# Side-chain changes in a minibinder for BetI

The target, the HTH-type transcriptional regulator BetI from Actinomycetota (possibly a single domain of it): MTPRDRILQAALRLIGEQGLGAVTNRAVARAAGVSLGSLTYHFPSQTDLLREALQTFVDAEIDRITARVARLAEAGIDPAQAADEVEKAIVEFAYGPEQIANLELHLHAARDPGVRDASVRSVAAYDRLATSILTAMEIPDPERHAPAVVAMLYGLAVRRLATGDTSATGTADAFRLLLHGAVERP

The starting binder, 70 residues long: SEDEETLELMMKLFNEFARILAKRLEEGSDEITEEEKEVVAKFKEILYKVSLENPELFEEFLSRVIPLFQ

Structure prediction before any mutation:
Amino acid sequence: MTPRDRILQAALRLIGEQGLGAVTNRAVARAAGVSLGSLTYHFPSQTDLLREALQTFVDAEIDRITARVARLAEAGIDPAQAADEVEKAIVEFAYGPEQIANLELHLHAARDPGVRDASVRSVAAYDRLATSILTAMEIPDPERHAPAVVAMLYGLAVRRLATGDTSATGTADAFRLLLHGAVERP
Amino acid sequence: SEDEETLELMMKLFNEFARILAKRLEEGSDEITEEEKEVVAKFKEILYKVSLENPELFEEFLSRVIPLFQ
Repeated sequence: MTPRDRILQAALRLIGEQGLGAVTNRAVARAAGVSLGSLTYHFPSQTDLLREALQTFVDAEIDRITARVARLAEAGIDPAQAADEVEKAIVEFAYGPEQIANLELHLHAARDPGVRDASVRSVAAYDRLATSILTAMEIPDPERHAPAVVAMLYGLAVRRLATGDTSATGTADAFRLLLHGAVERP
Repeated sequence: SEDEETLELMMKLFNEFARILAKRLEEGSDEITEEEKEVVAKFKEILYKVSLENPELFEEFLSRVIPLFQ
């Protein structure tokens, strides 16, 4: 793992564990195991660091989802085993500090124009993934519906992190609402 | 049981749908075969029917596939 990658991962973890107020050059360099000079060479400003941290997280999440679909296409899901493997991956990834940091950075974009550019690209990337899924499902107007799907998933993530509730009930109810809306066109 | 058979069919159709989605994501291709369209139609039909008629089974199905949305 490169020094740049270590810095970005350390920043995401620090934000998720302690919030944006804890993100100082000294704290990030210490957490990444790099010199202060190395940090400032790679990221001359805090805005640069936060922008790149957000972009890196989102790109990795899109890649992970895409790779998971490819594995499912090759191997399929055994009904008995898929839920266990899935739940383990969710716990290891979705409840780590990096997911909290991702949500916090998207909100921070409202206060920092230099980070907003990354959040705009992030939303577009998630919208494109959702559009691809809806298109493959042959749902009409997939580009029109994709933002609502993404917004719902963001809201569900916030609720899950805020309450600690890992059940699928809220997610299932939300998908039922969307499915009935998309299928029962006036 | 009837619920177990329905869940198995949903998972089978989901696996077939995953192949269609993987092809689209990898190639950016919009082309799907008539056989693939039939898979998607069956998958949509069973999702809609189960979501309306058996919400608990729908929830169980989603609990098995949710990671694709996280």

The site is mostly helical. The binder's first helix lies against target residues including Val69, Leu72 and Ala136, its second against Met137 and His180, and its third against Val86, Ala172 and Phe175. Every structure and binding outcome here is computed, not measured.

Each mutant is built on, and compared with, the best design so far, called the incumbent. Changes are always in the binder, and the residues they touch belong to the target.

## p.Ser51Ala and p.Glu59Met

Ser51, in helix 2, hydrogen-bonds to His180 and, through its backbone, to Arg176. Glu59, in helix 3, hydrogen-bonds to Thr169 and rests against Ala168 and Ala172.

In a word, the prediction is worse, and by a wide margin. No reliable bound arrangement emerges. Neither new side chain can make the original hydrogen bonds, a plausible cause, though the two losses cannot be separated.

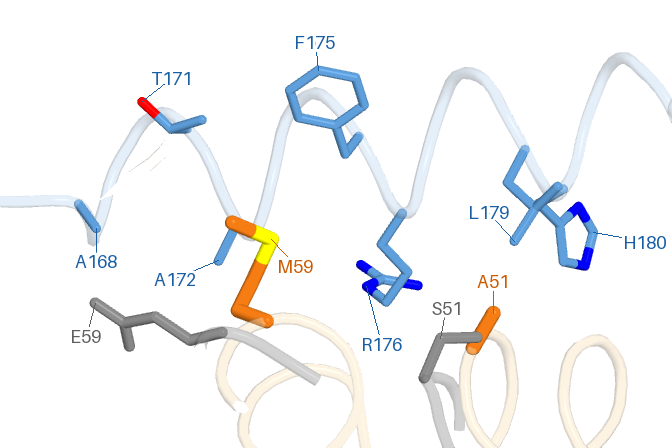
p.Ser51Ala and p.Glu59Met near target Ala168, Ala172, Arg176 and His180, with old side chains gray, new ones orange and target residues blue. Only one of the repeated predictions is pictured each time, with dashes for its possible hydrogen bonds; only those that persist from model to model count as bonds in the text.

## p.Lys44Tyr and p.Arg64Lys

Lys44, in helix 2, hydrogen-bonds to the backbone of Met137 and Glu138. Binder Arg64, in helix 3, does likewise with Pro79.

Predicted binding is severely impaired, again without a dependable placement. A rigid tyrosine may be unable to reach the carbonyls that flexible lysine finds, but either change could be responsible.

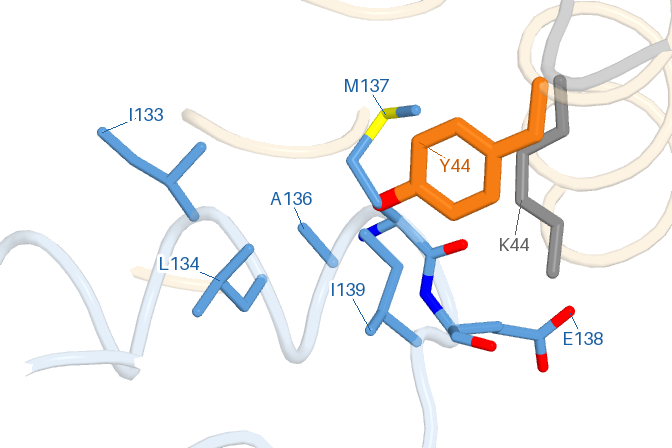
p.Lys44Tyr, overlaid on the earlier design's pose, near target Met137, Glu138 and Ile139.

## p.Leu25Arg and p.Gln70Asn

Leu25, in helix 1, sits against Thr66, Val69 and Leu129. The terminal Gln70 only grazes target Arg64, Phe93 and Arg160.

Carrying these changes, the binder is expected to attach far less firmly. Asn70 meets Phe93, while Arg25 hydrogen-bonds to Thr66 but leaves Val69 and Leu129. Trading hydrophobic packing for a charge is the likelier problem.

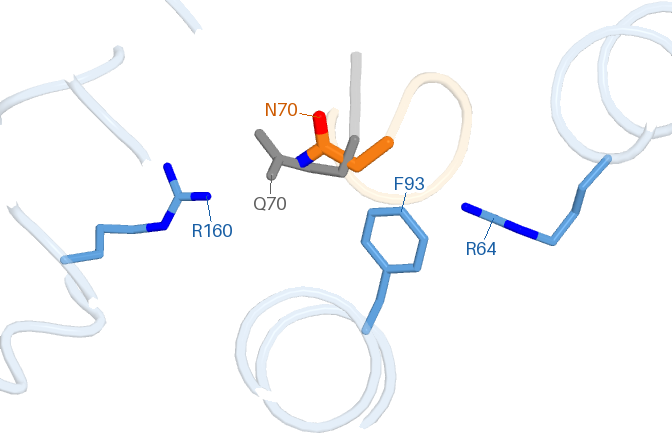
p.Gln70Asn near target Arg64, Phe93 and Arg160.

## p.Arg19Met and p.Tyr48Leu

Arg19, in helix 1, leans on Ala73, and Tyr48, in helix 2, covers His180 and Val183.

This pair probably leaves the binder holding less tightly, according to the prediction. Met19 keeps Ala73 and Leu48 adds Leu179, but binder Ala18, Pro55 and Phe58 each lose a contact. Leucine may replace the broad ring poorly, though position 19 could also contribute.

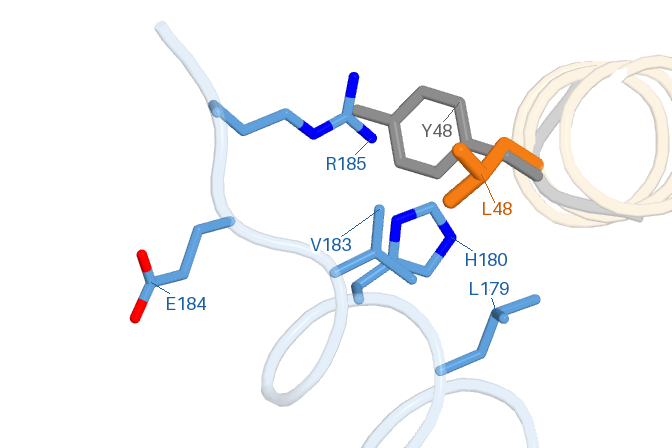
p.Tyr48Leu near target Leu179, His180 and Val183.

## p.Arg19Lys and p.Ile32Lys

Arg19 again starts against Ala73. Ile32, in the loop after helix 1, just brushes Glu138.

Predicted binding by this mutant surpasses the incumbent's, and both changes carry forward. Lys19 keeps Ala73, while Lys32 lies against Ala136 and forms a salt bridge with Glu138. That charge pairing is the likeliest source of the gain, though it is not tested alone.

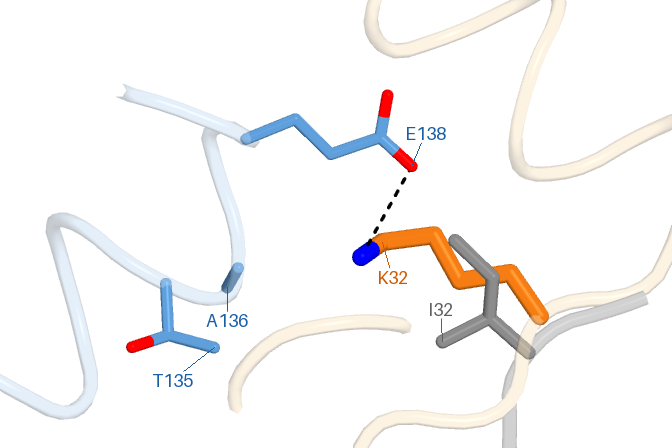
p.Ile32Lys near target Thr135, Ala136 and Glu138.

## p.Leu25Arg

In the new incumbent, Leu25 contacts Thr66 and Val69.

What this change does to modelled binding is reduce it sharply. Arg25 retains only Thr66, and neighbouring binder residues Ala22 and Arg24 lose Val69 and Ser132, respectively. The change is damaging by itself, suggesting that this patch favors a nonpolar side chain.

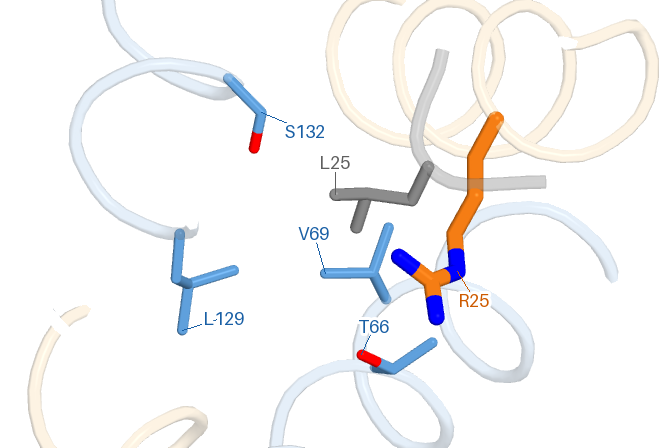
p.Leu25Arg near target Thr66, Val69, Leu129 and Ser132.

## p.Leu52Met

Leu52, in helix 2, rests on His180.

The one-word summary of this prediction is neutral, so the incumbent stays. Met52 makes the same contact, as might be expected from a hydrophobic side chain of similar size.

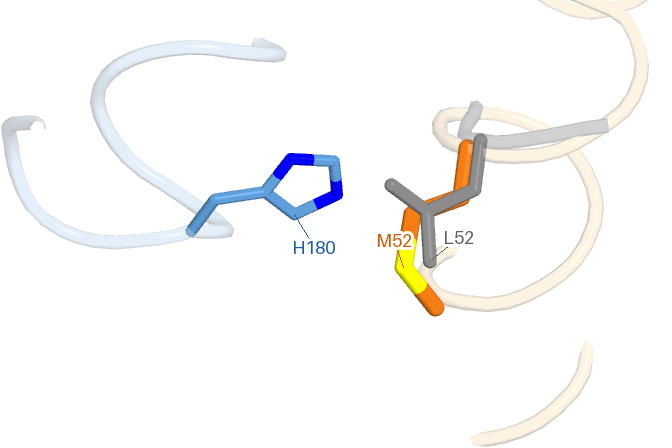
p.Leu52Met beside target His180.

## p.Ser63Trp

Ser63, in helix 3, has only glancing contact with Val86 and Ala168.

Computed binding is roughly preserved, and the change is not kept. Trp63 reaches Val86, Ile90 and Ala168, while binder Asn15 and Pro55 give up packing elsewhere. There is apparently room for a large ring, but filling it brings no clear benefit.

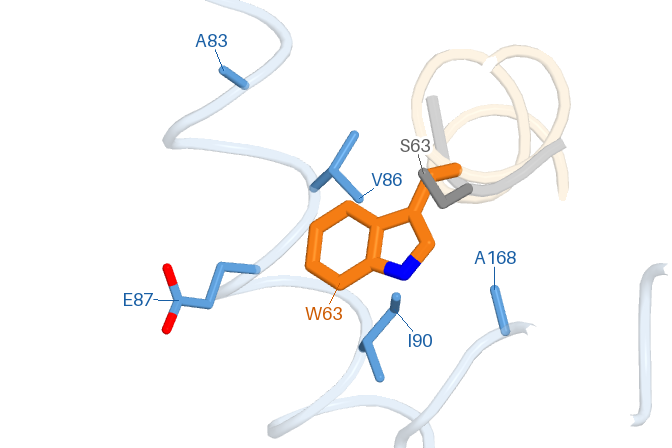
p.Ser63Trp near target Val86, Ile90 and Ala168.

## p.Phe17Leu and p.Leu62Met

Phe17, in helix 1, spans Ala136 and Met137. Leu62, in helix 3, sits on Ala172 and Phe175.

With these changes, the binder should attach less firmly in the model. Met62 keeps both partners, whereas Leu17 keeps only Met137. Reduced coverage at position 17 is a reasonable, unproven explanation.

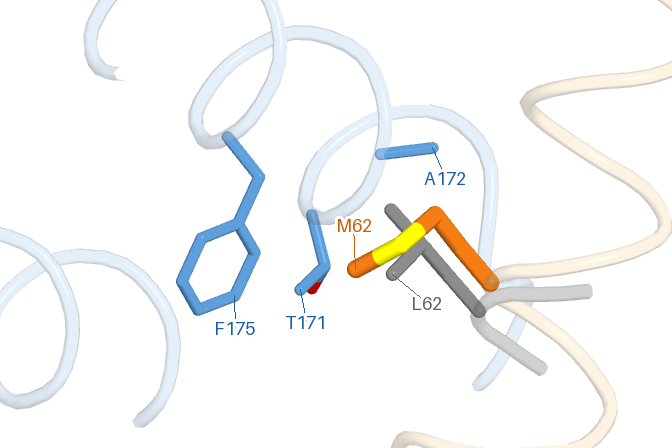
p.Leu62Met near target Thr171, Ala172 and Phe175.

## p.Phe14Leu and p.Val40Tyr

Phe14, in helix 1, presses against Leu72 and Ile77. Val40, in helix 2, meets Met137 and Glu138.

The predicted grip is probably much looser, and no trustworthy complex forms. Shrinking one side chain could leave a cavity, and enlarging the other could cause crowding. Without a structure, both remain guesses.

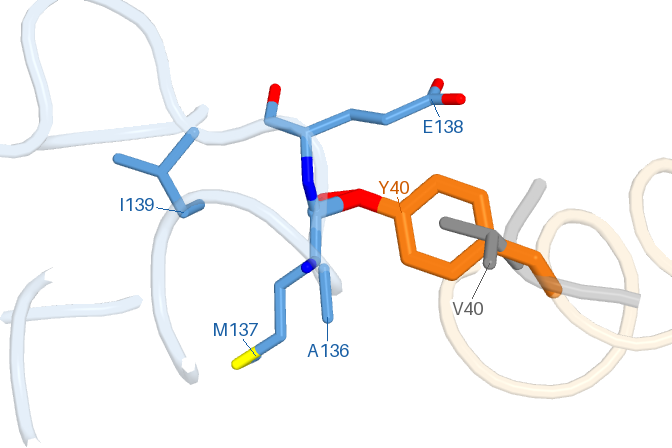
p.Val40Tyr near target Ala136, Met137 and Glu138.

## p.Asn15His

Asn15, in helix 1, touches Gly76 and Ile77 and hydrogen-bonds to the latter's backbone.

Predicted binding resembles that of the incumbent, which stays. His15 instead hydrogen-bonds to the backbone of Leu72, Ala73 and Gly76, so one polar arrangement seems to substitute for another.

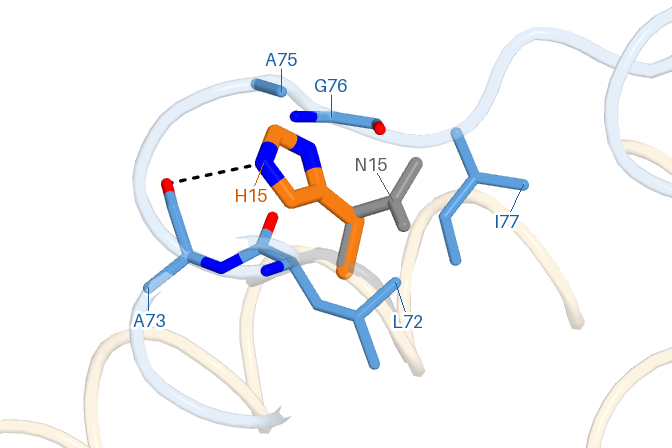
p.Asn15His near target Leu72, Ala73, Gly76 and Ile77.

## p.Lys32Glu and p.Tyr48Arg

Lys32 touches Ala136 and pairs with Glu138. Tyr48 covers His180 and Val183 and, in this incumbent, hydrogen-bonds to Glu184.

The effect on expected binding is a large reduction. Glu32 has no lasting contact, and Arg48 scarcely reaches His180. Repulsion from Glu138 and loss of the aromatic ring may both contribute.

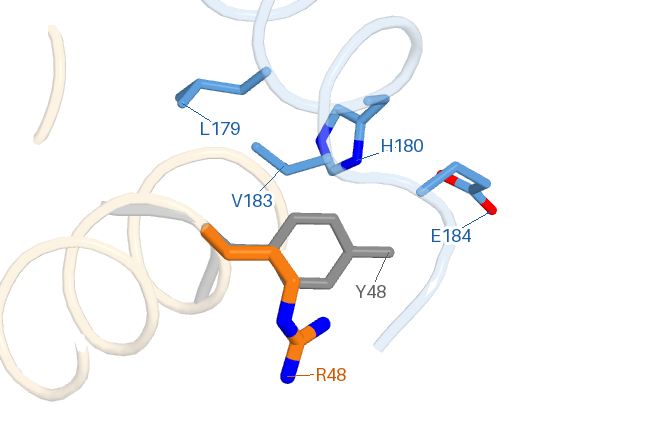
p.Tyr48Arg near target His180, Val183 and Glu184.

## p.Phe17Tyr and p.Ala22Val

Phe17 lies on Ala136 and Met137, and Ala22, further along helix 1, on Val69.

Summed up briefly, the prediction is much worse. Tyr17 adds a hydrogen bond to the backbone of Ile133, and Val22 adds Ala70 and Ala73, yet binder Leu25 loses Thr66 and Val69. The extra bulk may lever the helix away, so local gains can mislead.

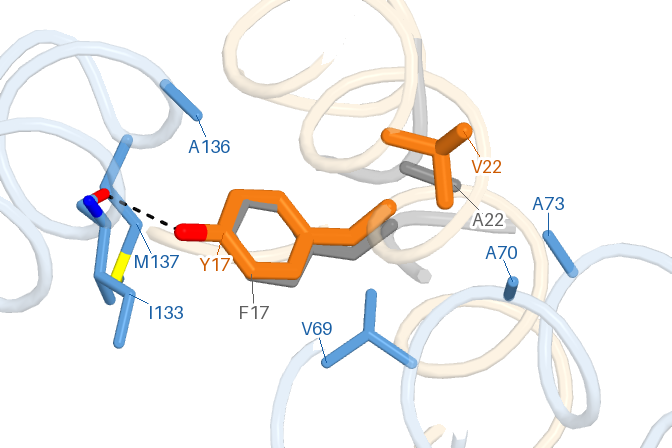
p.Phe17Tyr and p.Ala22Val near target Val69, Ala73, Ile133 and Met137.

## p.Arg64Ile and p.Ile66Met

In helix 3, binder Arg64 touches Val86 and hydrogen-bonds to the backbone of Pro79, while Ile66 contacts Phe175.

Modelled binding is improved, and this mutant becomes the incumbent. Ile64 only skims Ala82 and Val86, and Met66 keeps Phe175. These contacts do not explain the gain, and neither change can be credited alone.

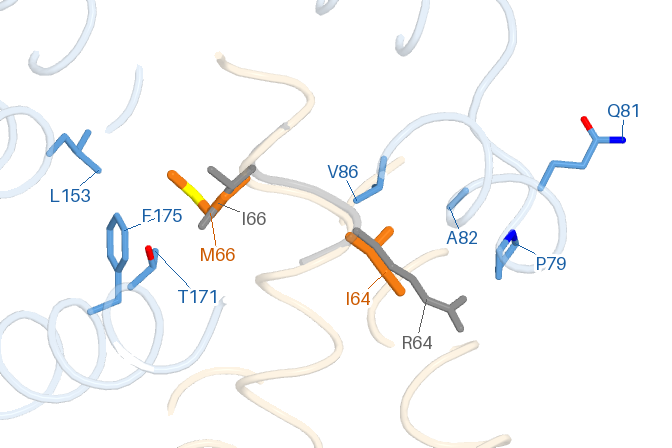
p.Arg64Ile and p.Ile66Met near target Pro79, Ala82, Val86 and Phe175.

## p.Pro67Ala

Pro67, late in helix 3, sits against Val86 and Ile90.

Carrying this change, the binder is predicted to attach more firmly, so it is kept. Ala67 hardly touches Glu85 and Ala89, but the backbones of binder Leu68 and Phe69 gain hydrogen bonds to target Arg68 and Arg64, respectively, while Gln70 loses one. Proline lacks the amide hydrogen a helix needs, so removing it may let this end settle better.

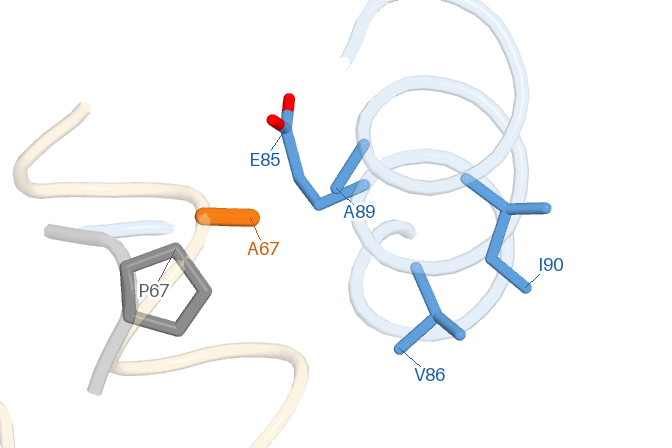
p.Pro67Ala near target Glu85, Val86, Ala89 and Ile90.

## p.Arg24Gln and p.Ser63Met

Arg24, in helix 1, lies along Ser132 and Thr135. Ser63 now contacts Val86.

These changes probably leave predicted binding about as tight, and the incumbent stays. Gln24 hydrogen-bonds to the backbone of Ser132 and Ala136, and Met63 reaches Ala89, Phe93 and Ala168. As with tryptophan, added contact at position 63 brings no evident advantage.

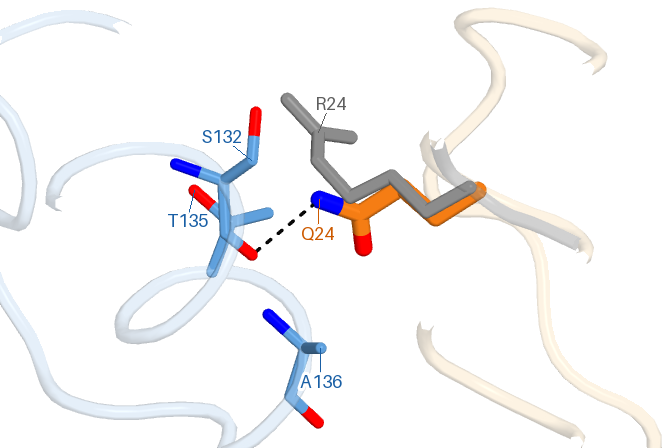
p.Arg24Gln near target Ser132, Thr135 and Ala136.

## The resulting design

The best design carries p.Arg19Lys, p.Ile32Lys, p.Arg64Ile, p.Ile66Met and p.Pro67Ala. It is predicted to bind far better than the start, through a confidently modelled interface.

Its sequence: SEDEETLELMMKLFNEFAKILAKRLEEGSDEKTEEEKEVVAKFKEILYKVSLENPELFEEFLSIVMALFQ

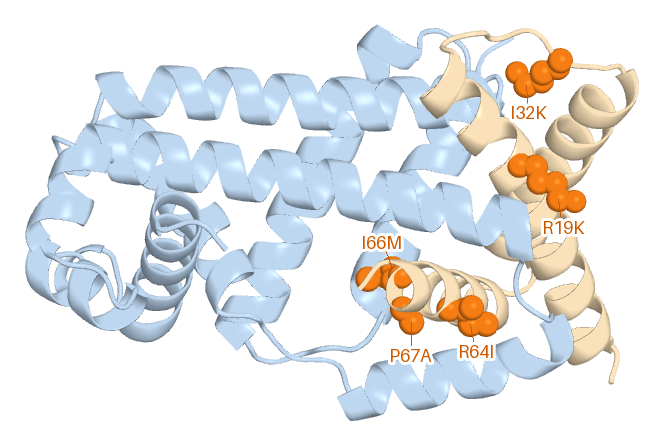
The whole final complex, with the target pale blue, the binder pale orange and side chains that differ from the start as orange spheres.

## What BetI wants from a binder

The predictions favor a hydrophobic face on helix 1: binder Phe14 against target Leu72, Phe17 against Ala136 and Met137, and Leu25 against Val69. They also favor Tyr48 over target His180 and Val183, and retain binder Phe58 and Leu62 against Phe175.

Around this core, they favor a positive charge at binder position 32 facing target Glu138, and hydrogen bonding from binder Lys44, Ser51 and Glu59. Helix 3 does well with Ile64, Met66 and Ala67, while positions 15, 52 and 63 tolerate the alternatives tried.

The clearest things to avoid are arginine at 25 and proline at 67. Negative charge at 32, added bulk at 22 or 40, and replacement of the interface aromatics also look unfavorable, though those warnings rest on paired changes.